# VH and VL substitutions against a Cro/Cl family transcriptional regulator

The target is a bacterial Cro/Cl family transcriptional regulator, possibly one domain of it.

Target sequence: MEPLLRAVSLAGGQTALARRIGKTQSHVAQWLRRGRVGPTACIPIETALGGQVTRYELRPDVFGKPPPSSPPWPSEALR

Starting antibody Fv, VH then VL, each numbered sequentially: VH: QVQLQQPGTELVNPGASLKMSCKTSGYNFTNSLIHWVKQTPGQGLEWIGAILPYDDLTSYSQKFKGKATLTTDTSSSTAYMQLSSLTSEDSAVYYCARQDMDDKIYWGQGTSVTVSS VL: QIVLTQSPSSLAVSVGEKVTLSCKSSQSLSGGNYGDDDLAWYQQKSGRSPKLLLHWVDTRESGVPDRFTGSGSGTDFTLTISSVKAEDLAVYYCQQQDGLRLTFGGGTKLEIK

The two are predicted to dock like this:
């Protein structure tokens, strides 16, 4: 999955992403192998990366489309 | 040691509403996904819906839209399901279940609901 | 919407026999990632809630005996009990997830002669 690969890259590797969300490198590797992140991991990943990869990108089948004219987090947090 | 606590039994009249609780402990409530599942004798397990407390995301089975309403109270780490306009068809065991980040699902003990005249 | 069909609906076996339970999906659960499908198996004993046996097809939950194994990919999945014990009396369910929706098979009731 392209968004998960981007999240791994932004975090600095599978181990780095895993540590930021309280998981192991093996968990991240399994998500990459399956091509899909678990639904409950999406918000932790989004939060860990400051919204650079969103829950809407990671699992659009779960979260649908992002809210219109807004980032995936409160606009004050972006400023 | 994740625990989901549900009331054991509920006896209710037809036409009434019932709000049942699922009190949770031992994990991060706001990032957990809470499912609700109906089981009737001999009918197996039937998904009602799910709620993610973090942003109040809800999803319902089409069959249960208008019948079930899912809510949460983050301050008490409790999920709720309200069933409206009860009939004998609603008599069942209702489970809440928590889904973790590995997609594993851990179940409460269930609430046995009997709708009687 | 995905449908899971379990077979047989029930069976009775003697202690020590090998049992194979089938779960068939109306749609492929993976496009080619064998062993990584989102299929789980549950055991439910009378009067109790379902207990997770296996997730991701073949990954055994902690405390589940080695006699329980899972296999399959795509549309066809199996739960095997290599040597049945009396305590294995239960209904067994397969389950998958599509988005947030959970889908359960109809269950297989295992009885011990």
């Amino acid at each position: 999955m392209e968004p998960l690969l981007r999240a791994v890259s932004l975090a600095g590797g599978q181990t780095a992403l895993a540590r930021r969300i309280g998981k192991t490198q093996s968990h991240v590797a399994q998500w990459l192998r399956r091509g899909r992140v678990g639904p409950t991991a999406c918000i932790p990943i989004e939060t860990a990366l400051g919204g650079q990869v969103t829950r809407y990108e990671l699992r659009p089948d779960v979260f649908g489309k992002p809210p219109p004219s807004s980032p995936p987090w409160p606009s004050e947090a972006l400023r | 040691q994740v625990q989901l606590q549900q009331p054991g039994t509920e006896l209710v009249n037809p036409g009434a509403s019932l709000k049942m609780s699922c009190k949770t402990s031992g994990y991060n409530f706001t990032n957990s996904l809470i499912h609700w599942v109906k089981q009737t004798p001999g009918q197996g397990l039937e998904w009602i819906g799910a709620i993610l407390p973090y942003d109040d995301l809800t999803s319902y089975s089409q069959k249960f839209k208008g019948k079930a309403t899912l809510t949460t109270d983050t301050s008490s780490s409790t999920a709720y399901m309200q069933l409206s306009s009860l009939t004998s068809e609603d008599s069942a065991v209702y489970y809440c279940a928590r889904q973790d980040m590995d997609d594993k699902i851990y179940w409460g003990q269930g609430t046995s609901v009997t709708v009687s005249s | 919407q995905i449908v899971l069909t379990q077979s047989p609906s029930s069976l009775a076996v003697s202690v020590g026999e090998k049992v194979t339970l089938s779960c068939k999906s109306s749609q492929s659960l993976s496009g080619g990632n064998y062993g990584d499908d989102d299929l789980a198996w549950y055991q439910q004993k009378s009067g109790r809630s379902p207990k997770l046996l296996l997730h991701w097809v073949d990954t055994r939950e902690s405390g589940v005996p080695d006699r329980f194994t899972g296999s399959g990919s795509g549309t066809d999945f199996t739960l095997t009990i290599s040597s049945v014990k009396a305590e294995d009396l239960a209904v067994y369910y397969c389950q998958q997830q599509d988005g947030l929706r959970l889908t359960f098979g109809g269950g297989t009731k295992l009885e011990i002669k």

Everything said here about structure and binding comes from computation, not from measurement.

## VH: tyrosine in place of Asp103

This variant puts tyrosine in place of Asp103 in CDR-H3 and is computed to be strongly unfavorable, so the starting design stays the reference. Asp103 forms a salt bridge with the target's Arg34. With Tyr103, the model finds no placement it trusts. Tyrosine is much bulkier than aspartate, and that size may be what this spot can't take.

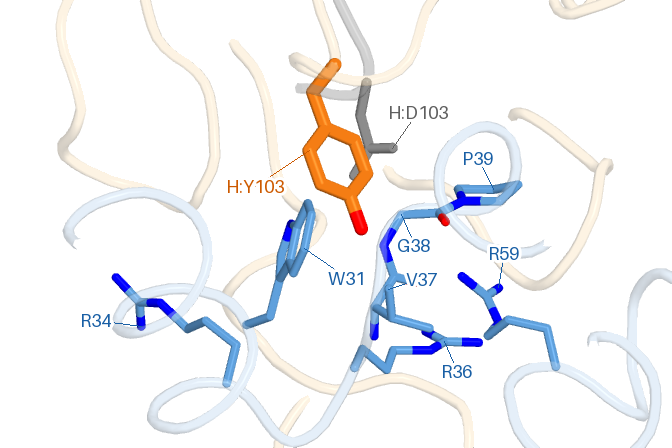
Close-up of tyrosine in place of VH Asp103, with the old side chain gray, the new one orange and target residues including Arg34, Arg36 and Pro39 blue. The close-ups each come from a single predicted structure, whose polar contacts are dashed; some don't hold up in repeat predictions, and the text doesn't count them.

## VH: alanine in place of Asp55

Here alanine replaces Asp55 in CDR-H2. The modelled interaction stays about the same, and the reference is kept. Asp55 has a salt bridge with the target's Arg55; Ala55 has only loose contact with the target's Ile43, Arg55 and Phe63. Elsewhere, VL Asp37 picks up a salt bridge with the target's Arg34 while VL Asp38 loses its own. The lost charge pair at VH 55 probably adds little overall.

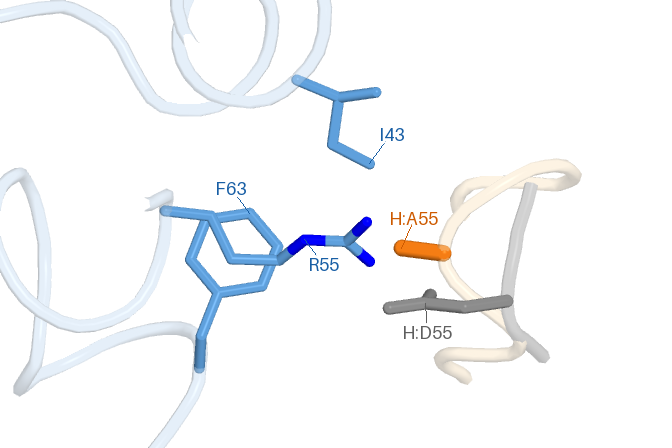
Close-up of alanine in place of VH Asp55, with the target's Ile43, Arg55 and Phe63.

## VH: methionine in place of Asp102

Methionine takes the place of Asp102 in CDR-H3, and the modelled interaction gets much stronger. This variant becomes the reference. Asp102 pairs with the target's Lys23 and hydrogen-bonds to its His27. Met102 gives up the salt bridge and instead lies against the target's His27, Gln30 and Trp31. A long, nonpolar side chain likely suits a surface that includes a tryptophan better than a charged one does.

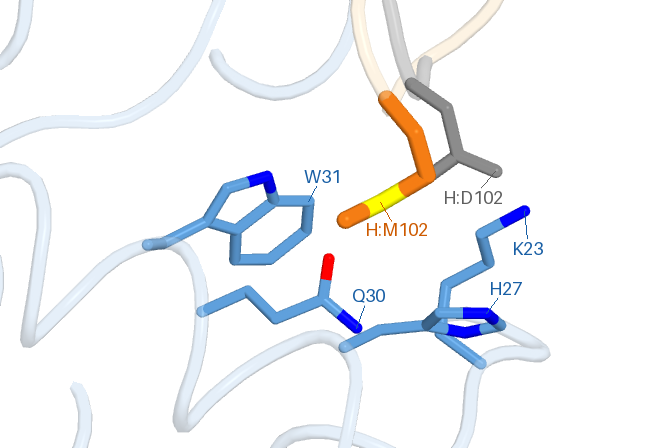
Close-up of methionine in place of VH Asp102, with the target's Lys23, His27, Gln30 and Trp31.

## VH: glutamate in place of Asp55, isoleucine in place of Met101

This variant combines glutamate for Asp55 (CDR-H2) with isoleucine for Met101 (CDR-H3). By the model it is much less likely to bind, and the reference stands. Before the change, Asp55 pairs with the target's Arg55, while Met101 is buried against Lys23, Thr40, Ala41 and Pro44 of the target and its backbone hydrogen-bonds to Trp31 and Thr40. Afterwards neither new residue has a reliable position. Glutamate keeps the charge, so charge alone doesn't explain the loss, and the two substitutions can't be separated.

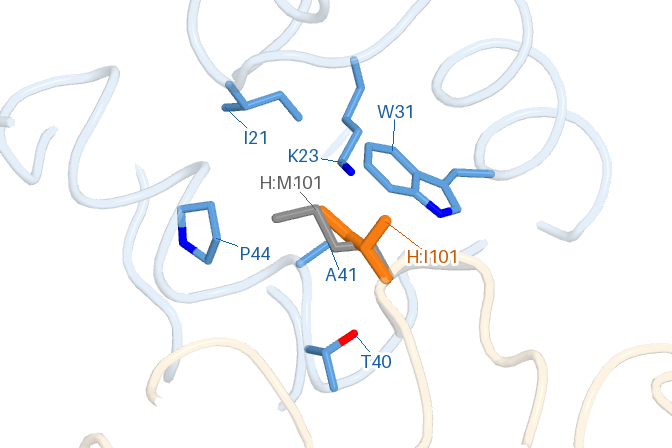
Close-up of isoleucine in place of VH Met101, with target residues including Lys23, Trp31, Thr40 and Pro44.

## VH: glutamate in place of Asp103

Glutamate in place of Asp103 is computed to be highly unfavorable, and the reference doesn't change. In the current reference, Asp103 only grazes the target's Arg34, Gly38 and Pro39. Glu103 gains salt bridges with the target's Arg36 and Arg59, yet the whole pose shifts and VH Leu57 loses its contact with the target's Val62. As with tyrosine, the larger side chain may simply not fit without disturbing the rest.

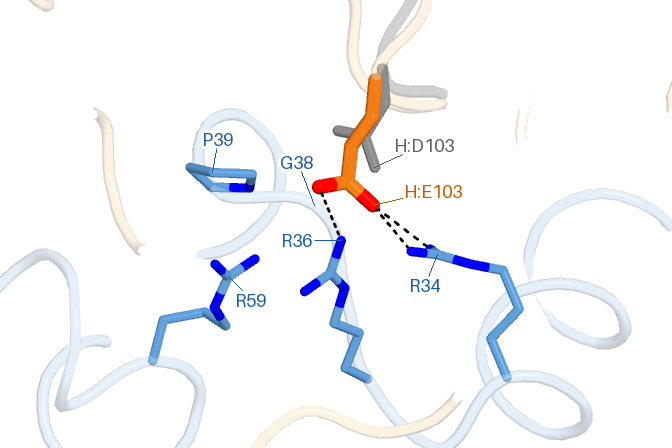
Close-up of glutamate in place of VH Asp103, with the target's Arg34, Arg36, Gly38, Pro39 and Arg59.

## VH: isoleucine in place of Leu33; VL: phenylalanine in place of Tyr34

Two substitutions come together: isoleucine for VH Leu33 (CDR-H1) and phenylalanine for VL Tyr34 (CDR-L1). The modelled interaction gets much weaker, so neither is carried forward. Ile33 actually sits more firmly on the target's Pro39 and Thr40 than Leu33 does. Tyr34 rests on the target's Arg36, whereas Phe34 has just a slight touch on Arg34. VL Leu100 also loses the target's Pro39. Losing the tyrosine's polar hydroxyl may matter, but the pair can't be untangled.

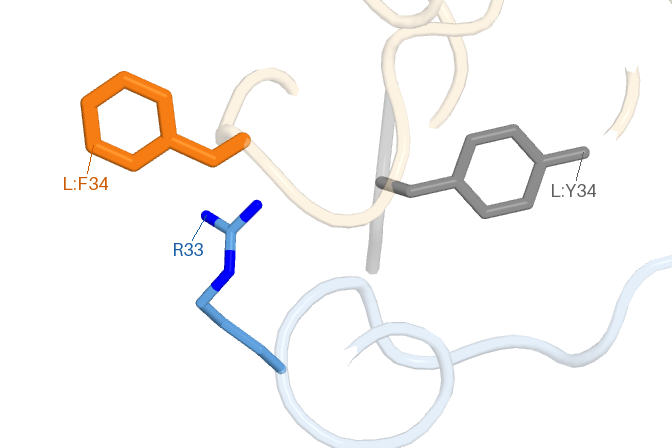
Close-up of phenylalanine in place of VL Tyr34, the old binder laid onto the new pose, with the target's Arg33.

## VH: lysine in place of Met102; VL: methionine in place of Trp56

Lysine replaces VH Met102 and methionine replaces VL Trp56 (CDR-L2). Together they are much less likely to bind, by the model, and the reference holds. Met102 covers the target's His27, Gln30 and Trp31; Trp56 covers Gln30 and Arg34. Neither replacement is placed with confidence. Lysine brings a positive charge close to the target's Lys23, a plausible source of repulsion, though the loss of the tryptophan could matter as much.

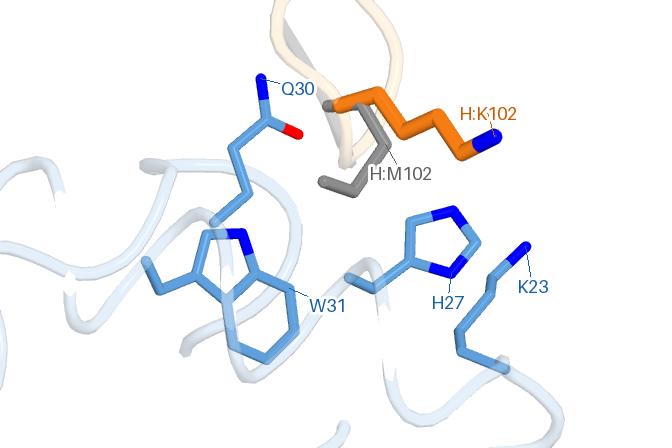
Close-up of lysine in place of VH Met102, with the target's Lys23, His27, Gln30 and Trp31.

## VH: leucine in place of Asp55; VL: alanine in place of Gly99

With leucine for VH Asp55 and alanine for VL Gly99 (CDR-L3), the variant is computed to be very unfavorable. The reference is unchanged. Leu55 trades the salt bridge with the target's Arg55 for contact with Ile43, and VH Tyr54 loses that same Ile43. Ala99 now sits against the target's Asp61. Leucine may be crowding its neighbor, but the contacts don't account for so large a drop, nor do they say which substitution causes it.

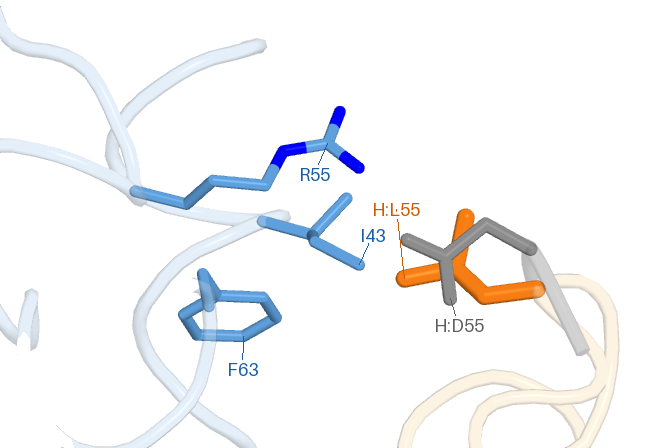
Close-up of leucine in place of VH Asp55, with the target's Ile43, Arg55 and Phe63.

## VL: asparagine in place of Gly35

Asparagine in place of Gly35, in CDR-L1, is computed to be favorable, and this variant becomes the new reference. Neither glycine nor asparagine holds a steady contact with the target, and the one listed change elsewhere is a loss, VH Leu57 letting go of the target's Val62. The contacts therefore don't explain the gain. Asparagine is less flexible than glycine, so a steadier loop is possible, but that is a guess.

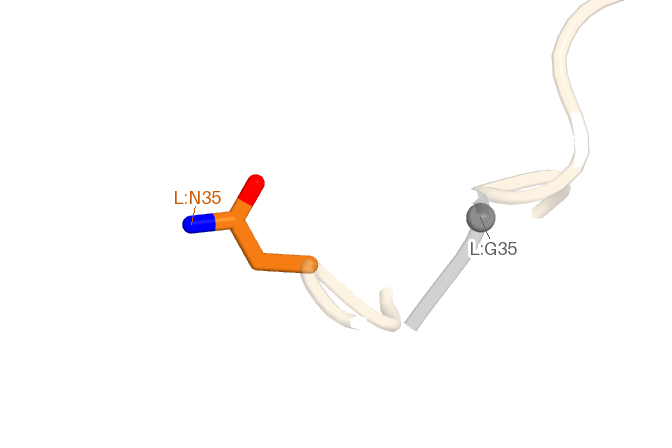
Close-up of asparagine in place of VL Gly35, the old binder laid onto the new pose, with no target residue close enough to be drawn.

## VH: isoleucine in place of Met101; VL: tryptophan in place of Leu100

Isoleucine replaces VH Met101 again, this time alongside tryptophan for VL Leu100 (CDR-L3). The modelled interaction becomes far weaker, and the reference remains. Met101 has its broad contact with the target's Lys23, Thr40, Ala41 and Pro44, and Leu100 sits on Pro39 and Val62. Both are lost from any trusted pose. Tryptophan is much larger than leucine and may not fit, but isoleucine could equally be at fault.

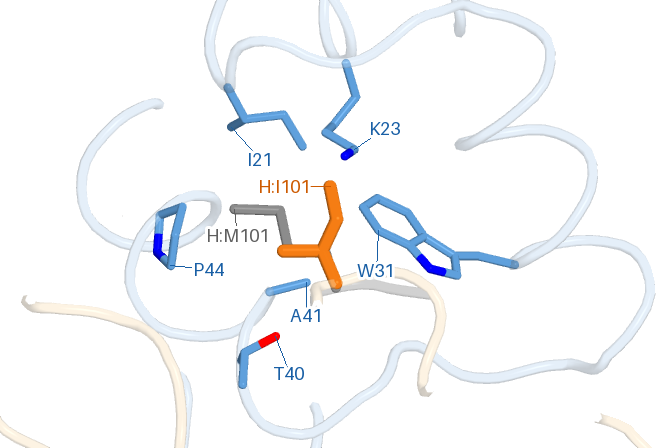
Close-up of isoleucine in place of VH Met101, the variant laid onto the earlier design's pose, with target residues including Lys23, Trp31, Thr40 and Pro44.

## VH: tryptophan in place of Asp55

Tryptophan stands alone here in place of Asp55, and the variant is much less likely to bind, by the model. It isn't kept. The salt bridge with the target's Arg55 goes, and Trp55 finds no dependable position. Since alanine also gives up that salt bridge at no clear cost, the bulk of tryptophan is the likelier problem.

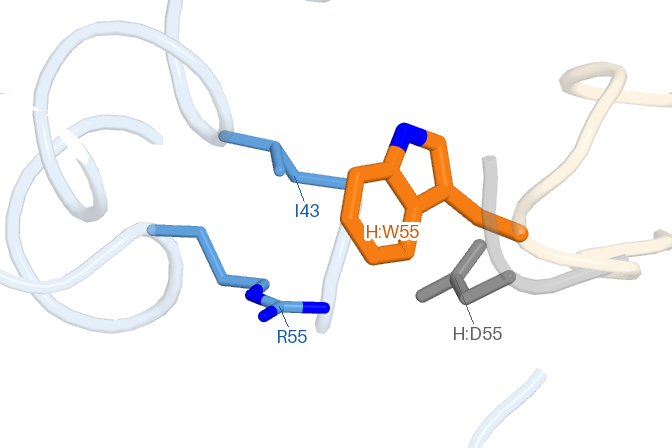
Close-up of tryptophan in place of VH Asp55, with the target's Ile43 and Arg55.

## VH: glutamate in place of Asn31

Glutamate in place of Asn31, in CDR-H1, is computed to be unfavorable, by a plain but not extreme margin. The reference stays. Asn31 lightly meets the target's Thr40 and Pro44; Glu31 lightly meets Lys23 and Thr40. A negative charge near a lysine might be expected to help, so these contacts don't explain the result.

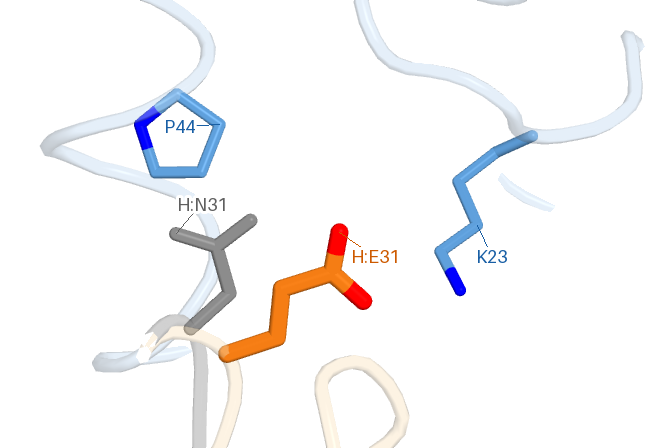
Close-up of glutamate in place of VH Asn31, with the target's Lys23 and Pro44.

## VH: threonine in place of Leu33; VL: lysine in place of Trp56

This variant pairs threonine for VH Leu33 with lysine for VL Trp56. The modelled interaction weakens greatly, and the reference is retained. Leu33 has slight contact with the target's Thr40, while Trp56 covers Gln30, Trp31 and Arg34. Neither new residue is confidently placed. Lysine lacks the broad aromatic surface of tryptophan, a likely loss, though threonine's share is unknown.

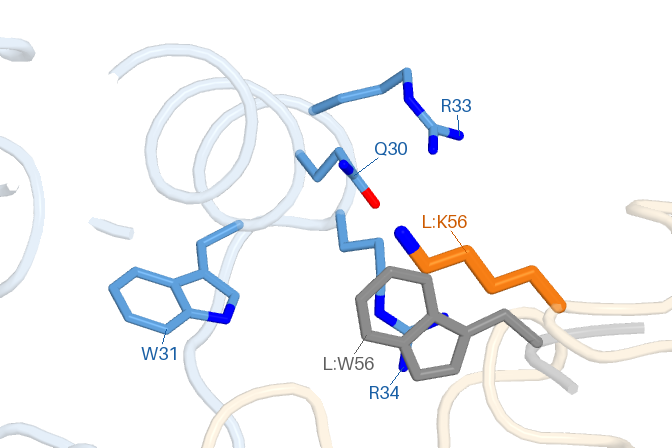
Close-up of lysine in place of VL Trp56, the variant laid onto the earlier design's pose, with the target's Gln30, Trp31, Arg33 and Arg34.

## VH: serine in place of Met102; VL: aspartate in place of Trp56

Serine for VH Met102 and aspartate for VL Trp56 are tried together, and the result is computed to be extremely unfavorable. Nothing is carried forward. Both original residues lie against the target's Gln30 and Trp31, and neither replacement keeps a credible pose. Two large side chains give way to small polar ones, which probably strips away nonpolar contact. Aspartate's charge, opposite to that of the nearby Arg34, doesn't rescue it.

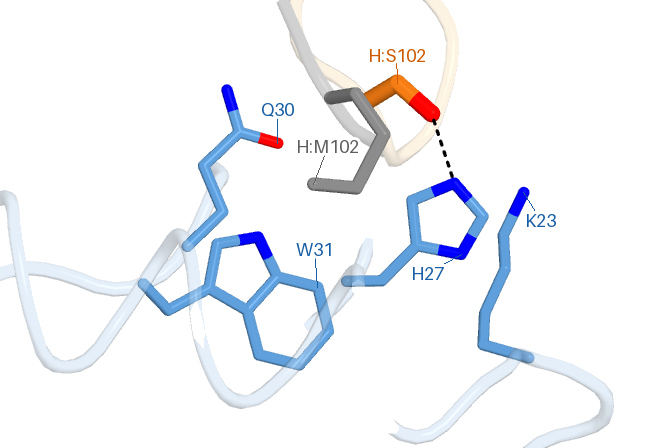
Close-up of serine in place of VH Met102, with the target's Lys23, His27, Gln30 and Trp31.

## VL: tyrosine in place of Asp36

Tyrosine in place of Asp36, in CDR-L1, makes little difference to the modelled interaction, and the reference is kept. Asp36 rests on the target's Arg34, and Tyr36 rests on Arg36 instead. An aromatic ring can lie against an arginine, which may offset the missing negative charge.

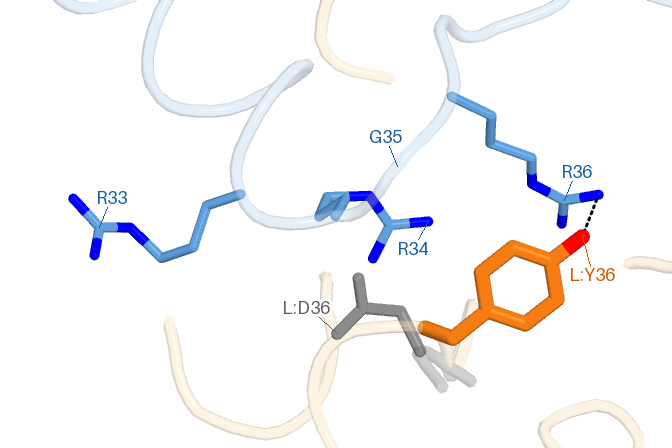
Close-up of tyrosine in place of VL Asp36, with the target's Arg33, Arg34, Gly35 and Arg36.

## VL: serine in place of Asp37

Serine replaces Asp37, next door in CDR-L1. The variant is about as likely to bind as the reference, by the model, and isn't adopted. Both side chains make only slight contact with the target's Arg34, so little seems to depend on the charge here.

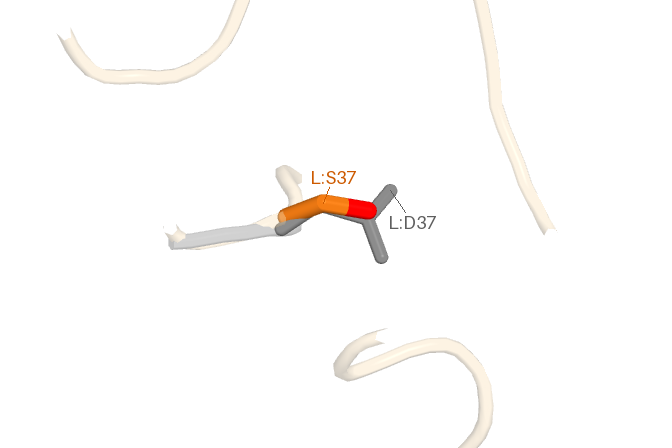
Close-up of serine in place of VL Asp37, with no target residue close enough to be drawn.

## VH: leucine in place of Tyr54, alanine in place of Asp55

Leucine for Tyr54 and alanine for Asp55, neighbors in CDR-H2, are computed to be favorable together, and this variant becomes the reference. Leu54 keeps Tyr54's contact with the target's Ile43. Ala55 drops the salt bridge with Arg55 and settles against Phe63. Two nonpolar side chains probably suit this nonpolar patch. Alanine alone was about neutral in an earlier background, which hints at a role for leucine but doesn't prove it.

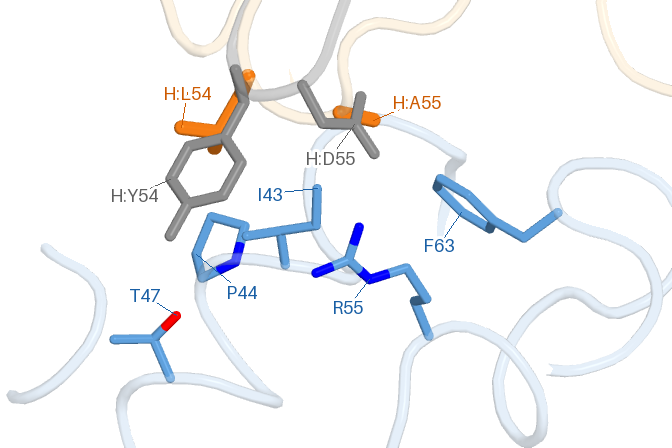
Close-up of leucine in place of VH Tyr54 and alanine in place of VH Asp55, with the target's Ile43, Pro44, Thr47, Arg55 and Phe63.

## The final design

The last reference is the best overall, and its modelled interaction is much stronger than the starting design's. It carries Leu54, Ala55 and Met102 in VH and Asn35 in VL.

Final Fv, VH then VL: VH: QVQLQQPGTELVNPGASLKMSCKTSGYNFTNSLIHWVKQTPGQGLEWIGAILPLADLTSYSQKFKGKATLTTDTSSSTAYMQLSSLTSEDSAVYYCARQDMMDKIYWGQGTSVTVSS VL: QIVLTQSPSSLAVSVGEKVTLSCKSSQSLSGGNYNDDDLAWYQQKSGRSPKLLLHWVDTRESGVPDRFTGSGSGTDFTLTISSVKAEDLAVYYCQQQDGLRLTFGGGTKLEIK

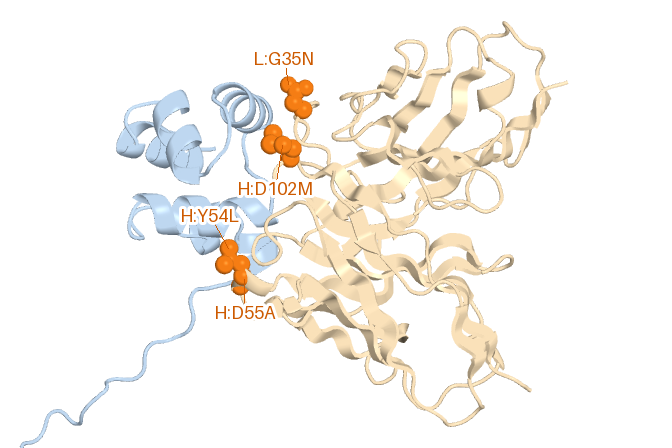
The whole final complex, target pale blue and binder pale orange, with the side chains that differ from the start as orange spheres.

## What this target wants from a binder

The predictions favor a nonpolar center in CDR-H3. VH Met102 against the target's His27, Gln30 and Trp31 is the clearest gain; lysine and serine there fail, though only alongside changes at VL Trp56. VH Met101 is best left alone, since isoleucine fails both times, each time in company. VL Trp56 looks like a position for a large aromatic: methionine, lysine and aspartate all fail, again never alone.

In CDR-H2, small or nonpolar residues suit the patch around the target's Ile43 and Phe63. At VH 55, alanine is tolerated, while tryptophan fails by itself and glutamate and leucine fail in pairs, so bulk is best avoided.

The target's arginines invite acidic residues, but a new salt bridge is no guarantee. VH Asp103 should stay compact, as both tyrosine and glutamate fail there alone. VL Asp38 keeps its salt bridges with the target's Arg34 and Arg36 in the final model, though it is never varied. VL 36 and 37 are more forgiving.

Finally, VL Asn35 helps without a steady contact, a reminder that contacts alone don't explain every predicted gain.